# Reading the interface between a minibinder and SixA

The target is the phosphohistidine phosphatase SixA from Dasania, or possibly one domain of it. Structures and outcomes here are computed, not measured, including every judgment of whether binding rises, falls or holds.

Target sequence: MEIVILRHGQAEGYATSDASRNLTERGKADALRAGACLAELGLQFDALWVSPYVRAQQTAQQLLTSLPDLQIVSLDMLTPESDLKSVFDFIHRSGLQRVLLVSHQPLVSDLVAYMTEPNGYGPAMAPASMACVENKHGLPGCGELRWLRHAPEFARE

Starting binder, 94 residues: MLSRAARRRRERDYERLLKFAHELRLELREALRSGRLTPDEAFEELKRRMREAKRRLDVSRAKYEEIVSDALYDIFPYERERDERYRNYRALLR

Modelled complex:
């Protein structure tokens, strides 16, 4: 199974509530570039799972410009305070081959660590950063970080 | 499990912390631009002031870490490319 984990784009400093904070124009542009990068890589996704928070939903909307066949599925478990093991179990129980997640720090870095090196802190992930993990057996610590890409160039690290 | 009143307090405290962090980012970016602080001094100031604010406010660890990660990203756009300390927000949590 291959999991692409994307942190939502840059959001406004504050709003009337955390869940309602919008992406900045830079956050939208970076998300659009992230989607273009995924399309250029020729990646075919079986699912697009997105936190219900506005900034994550707006990020996913930008991804759809380049990945128009995907449908946004909102998952409450992708919010900032979500349980890591529950998210991991849900992903791997799906039986899908490649999924795209849009979520928040610290969950995005913690999920990479959990799959690759559970005692580590995971990679630094800035707004719109995306990581690809391959996990053939669905076991913690048995995955491989295939690539990590950051806005705005999304060059392979 | 939090009561309704406790959840509302956490929400208000999160909004306060978020506003504080927004203002601190602008302050520290200006201090770096003007030369009043070195990158190391601005890093330590970010760490100190965020910790003090966290102690006063009832904000979940996950939301606090997200705010700290955003602040680090905004303050040090050039330094994080050359030094892992400025990329990994968890250095601020130690």

The site is made largely of target loops, including those around Y14, E81, Q105, A124 and H150, with R7 on a strand and D18, R26, R55 and P106 in helices. Each trial modifies the running best, initially the starting binder.

## Trial 1: A to D at position 62, S to M at position 69

Predicted binding deteriorates sharply after these helix 3 substitutions, and no reliable pose emerges. Binder A62 packs against target E81 and P106, so aspartate may be repelled by E81. Methionine cannot reproduce binder S69's hydrogen bond to target R7. Either could be responsible.

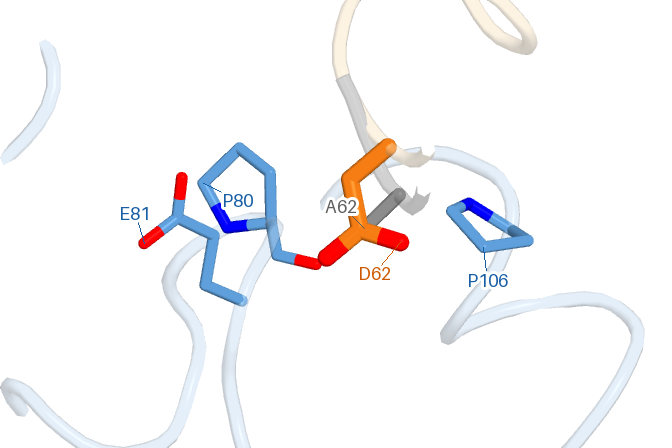
A to D at binder position 62 near target P80, E81 and P106, with old side chains gray, new ones orange and target residues blue. Each close-up shows one of several predicted models, with close polar atoms joined by dashes; the description keeps to bonds found in a majority of the models.

## Trial 2: K to H at position 63, D to N at position 74

Of the two designs, the running best is the better predicted binder. In helix 3, binder K63 forms a salt bridge with target D18, whereas the mostly neutral histidine only packs against target P80. Binder N74 gains a hydrogen bond to target Q10, which may be too little compensation.

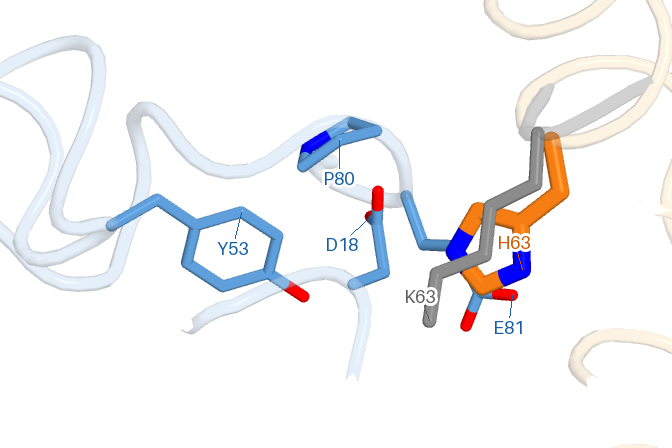
K to H at binder position 63, with target D18, Y53, P80 and E81.

## Trial 3: E to N at position 66, R to K at position 80, R to F at position 87

This set is predicted to be favorable and becomes the running best. Binder E66, in helix 3, pairs with target R55 but sits near the like-charged target D18. Neutral asparagine avoids that repulsion, hydrogen bonding to target R55 and the Q105 backbone while packing on P80.

In a binder loop, R87 only grazes the target, but phenylalanine lies against target A124, M125, A126 and H150, a largely nonpolar patch. Binder position 80 makes no lasting contact either way. Both N66 and F87 plausibly contribute.

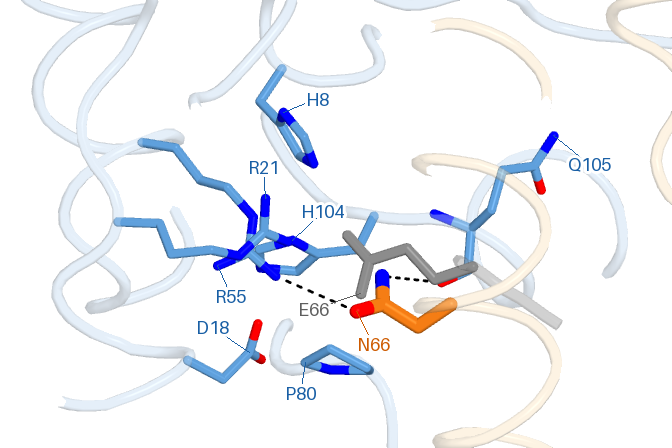
E to N at binder position 66, with target D18, R55, P80 and Q105.

## Trial 4: L to K at position 18, K to A at position 63, D to M at position 70

Modelled binding falls steeply, leaving no dependable pose. In the running best, binder L18 in helix 1 packs against target Y14, D18 and R21, and binder K63 against target E81. Binder D70, in helix 3, forms salt bridges with target R7 and R21, which methionine cannot do. All the changes strike contact residues, so blame cannot be divided.

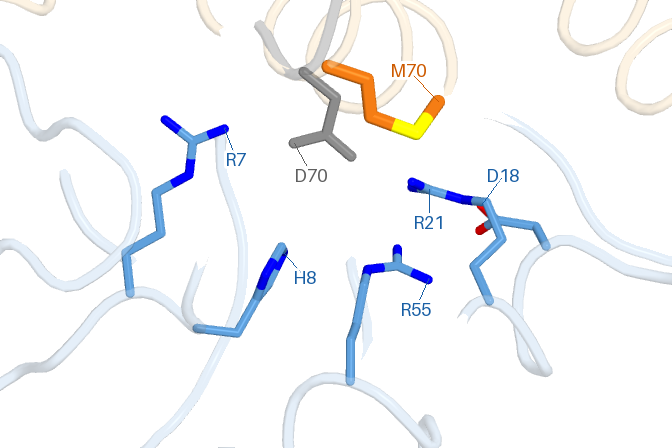
D to M at binder position 70, laid onto the earlier pose, with target R7, R21 and R55.

## Trial 5: R to T at position 25, K to R at position 63

The variant is the better predicted binder, and both substitutions carry forward. Binder R63 keeps lysine's packing against target E81 and adds a salt bridge to it, as suits a long, positive side chain. Position 25, in helix 1, gives up only a glancing contact with target G13. The bridge is the likelier cause, though it is not tested alone.

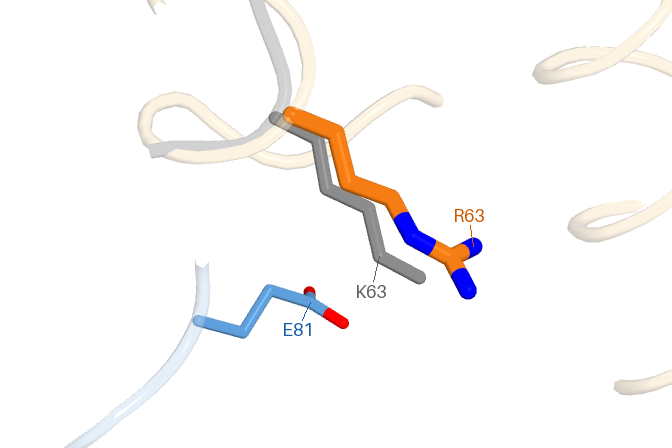
K to R at binder position 63, with target E81.

## Trial 6: E to N at position 79, R to T at position 90

The pair is predicted to be unfavorable. Binder loop residue 79 loses its salt bridge to target R26. In helix 4, threonine still packs on target Y121 but lacks arginine's hydrogen bond to that backbone and its bridge to target D110. Shorter, uncharged side chains seem to serve less well at one or both positions.

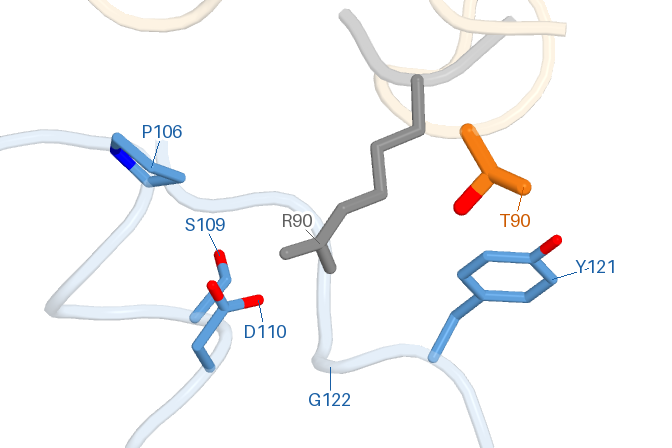
R to T at binder position 90, with target D110, Y121 and G122.

## Trial 7: R to L at position 10, Y to E at position 73, F to L at position 87

Computed binding is much poorer after these substitutions. Binder E73, in helix 3, keeps tyrosine's contact with target P127 but loses Q10. Binder L87 only brushes target A124, leaving A126 and H150 behind. Position 10 has no stable contact in either design, so lost aromatic packing is the likelier explanation.

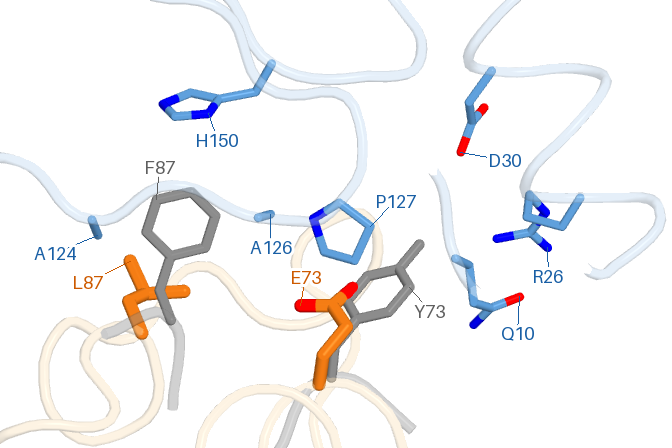
Y to E at binder position 73 and F to L at position 87, with target Q10, A124, A126, P127 and H150.

## Trial 8: L to I at position 18, A to G at position 62, N to Y at position 88

The running best is predicted to bind far better than this variant. Binder I18 no longer reaches target R21, G62 barely meets target P106, and Y88 loses asparagine's packing on target A124. Glycine also tends to destabilize helices. Binder S69, D74 and E79 lose polar contacts too, suggesting a wider disturbance.

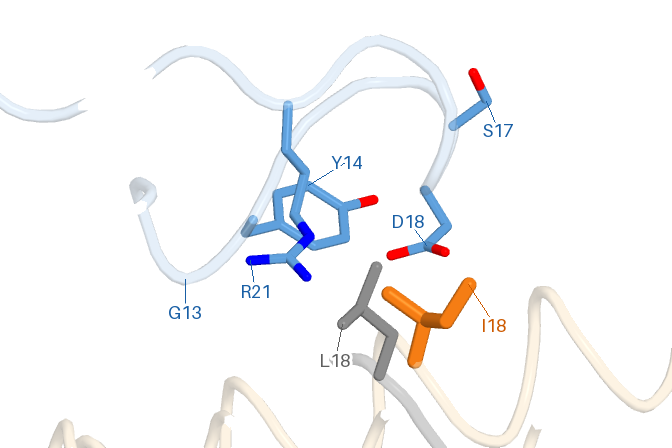
L to I at binder position 18, with target Y14, D18 and R21.

## Trial 9: K to Y at position 19, D to R at position 70, E to Q at position 79

The predicted effect is strongly unfavorable, with no trustworthy pose. Arginine at binder position 70 would face target R7 and R21, turning attraction into repulsion. That is a plausible cause, but binder E79's charge pairing with target R26 also goes, and K19, which packs on target Y14, is replaced.

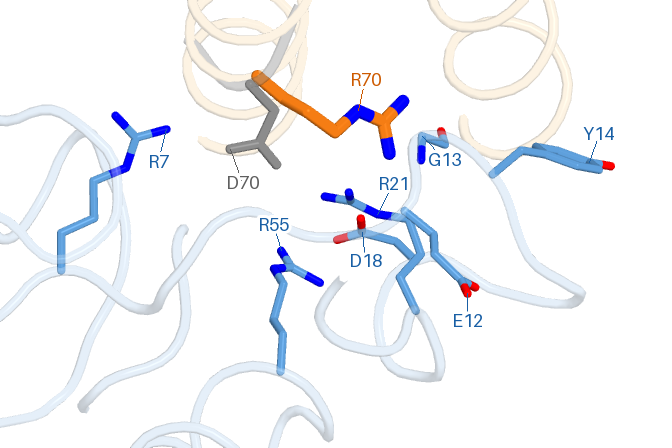
D to R at binder position 70, laid onto the earlier pose, with target R7, R21 and R55.

## Trial 10: A to K at position 62, Y to R at position 78

Predicted binding remains comparable, and the running best stays. Binder K62 retains packing on target E81 and P106 and hydrogen bonds to the target S82 backbone, so this position has room for a long side chain. Binder loop residue 78 trades packing on target A126 and A151 for polar contacts, including a salt bridge to target E157. Gains and losses may cancel.

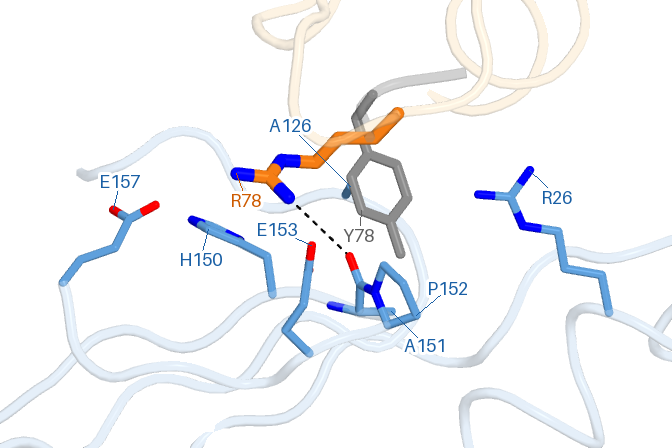
Y to R at binder position 78, with target R26, A126, H150, A151 and E157.

## Trial 11: N to E at position 66, E to Y at position 79

Here the running best is the better predicted binder by a wide margin. Binder E66 regains its bridge to target R55, but also its uncomfortable closeness to target D18. Binder Y79 abandons target R26. The result fits a preference for neutrality at 66 and negative charge at 79 without separating the two.

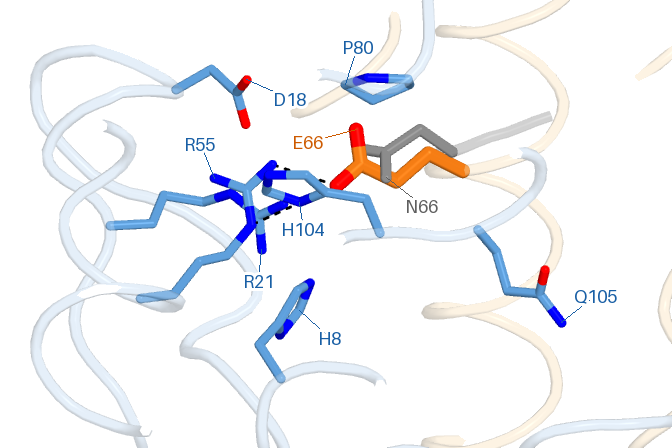
N to E at binder position 66, with target D18, R55, H104 and Q105.

## Trial 12: R to V at position 82, N to D at position 88

These loop substitutions are predicted to be favorable and carry forward. Binder V82 loses arginine's salt bridge to target E153, while D88 packs on target A124 as asparagine does. Binder R90 exchanges its bridge to target D110 for a hydrogen bond to the target G122 backbone. The contacts do not readily explain the gain, but these bridges appear dispensable.

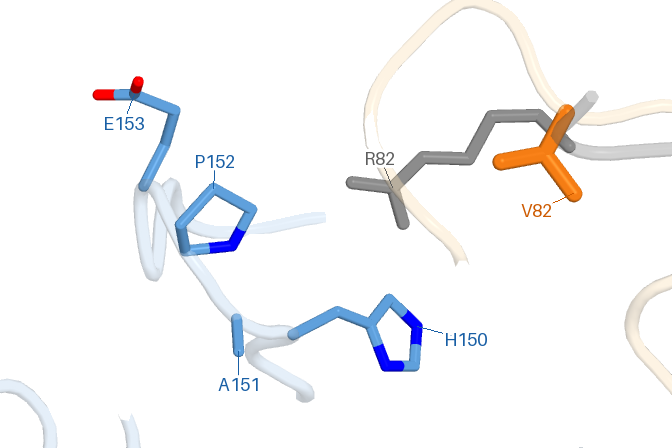
R to V at binder position 82, with target H150, P152 and E153.

## Trial 13: H to S at position 22, F to R at position 87, D to E at position 88

Modelled binding deteriorates greatly. Binder S22, in helix 1, loses histidine's packing on target Y14. Binder R87 merely skims target G122 through A124, and E88 loses its hold on A124. Binder R90 recovers its bridge to target D110, but this apparently cannot offset the lost packing.

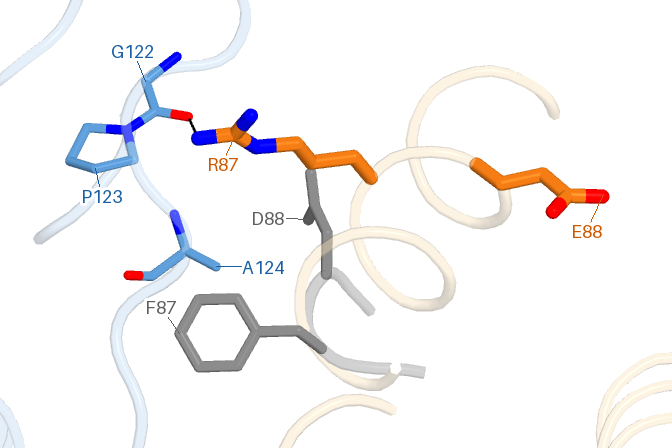
F to R at binder position 87 and D to E at position 88, with the old binder laid onto the new pose, beside target G122, P123 and A124.

## Trial 14: Y to K at position 14, D to F at position 74, P to W at position 77

The running best is expected to bind better than the variant. Binder Y14, in helix 1, hydrogen bonds to target D18 and packs against it, while lysine hardly reaches it despite the complementary charge. Binder F74 replaces a hydrogen bond to target Q10 with packing, and W77 finds no steady partner. The lost hydrogen bonds may account for the decline.

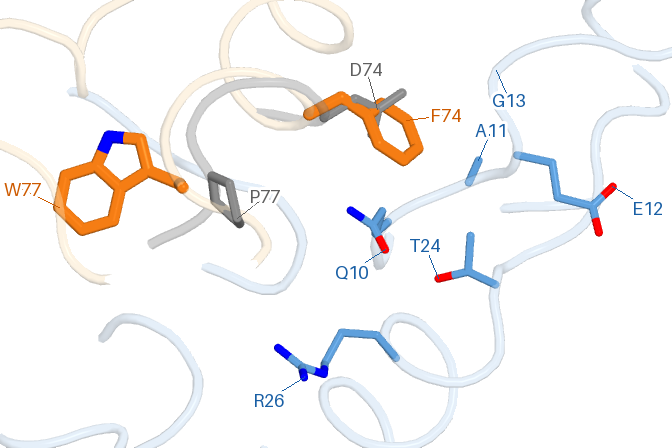
D to F at binder position 74 and P to W at position 77, with target Q10 and R26.

## Trial 15: L to I at position 18, P to R at position 77

This pair is predicted to be unfavorable. Binder I18 loses target Y14 and R21, suggesting again that isoleucine's branching fits less well than leucine's. Binder R77 packs on target Q10 and R26 but brings positive charge close to that arginine. Binder F87 also loses packing.

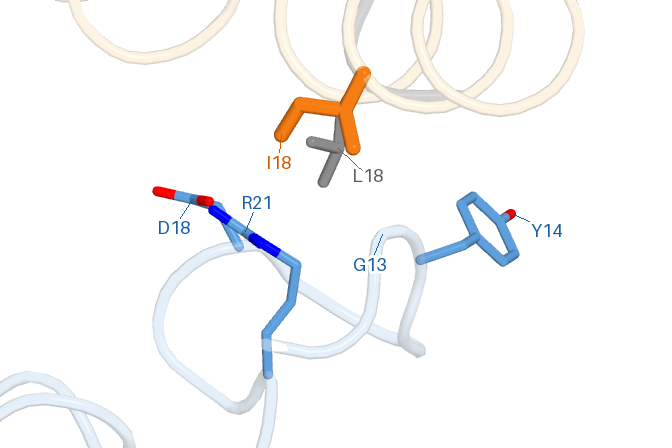
L to I at binder position 18, with target Y14, D18 and R21.

## What SixA asks of a binder

The best design overall comes from trial 12 and retains the substitutions of trials 3 and 5. It is predicted to bind far better than the start, with a confidently modelled interface.

Final binder: MLSRAARRRRERDYERLLKFAHELTLELREALRSGRLTPDEAFEELKRRMREAKRRLDVSRARYENIVSDALYDIFPYEKEVDERYFDYRALLR

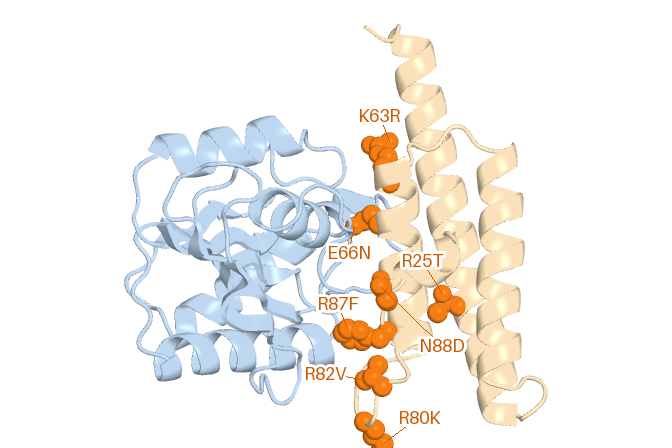
The final complex, with the target pale blue, the binder pale orange and side chains that differ from the start as orange spheres.

No substitution is tested alone, so individual preferences are inferences. Along binder helix 3, the predictions favor matching local charge: arginine at 63 for target E81, neutral asparagine at 66 near target D18 and R55, and aspartate at 70 for target R7 and R21. Binder S69 and D74 supply hydrogen bonds, and loop residue E79 pairs with target R26.

They also favor aromatic side chains at binder positions 73 and 87 against the target's A124 to P127 stretch, and binder Y14, L18 and H22 around target Y14 and D18. Binder R90 reaches the backbone of target Y121 and G122, while positions 62 and 78 allow some variety.

The predictions argue against acids at binder positions 62 and 66, positive charge at 70 or 77, glycine at 62, isoleucine at 18, and giving up the rings at 73 and 87.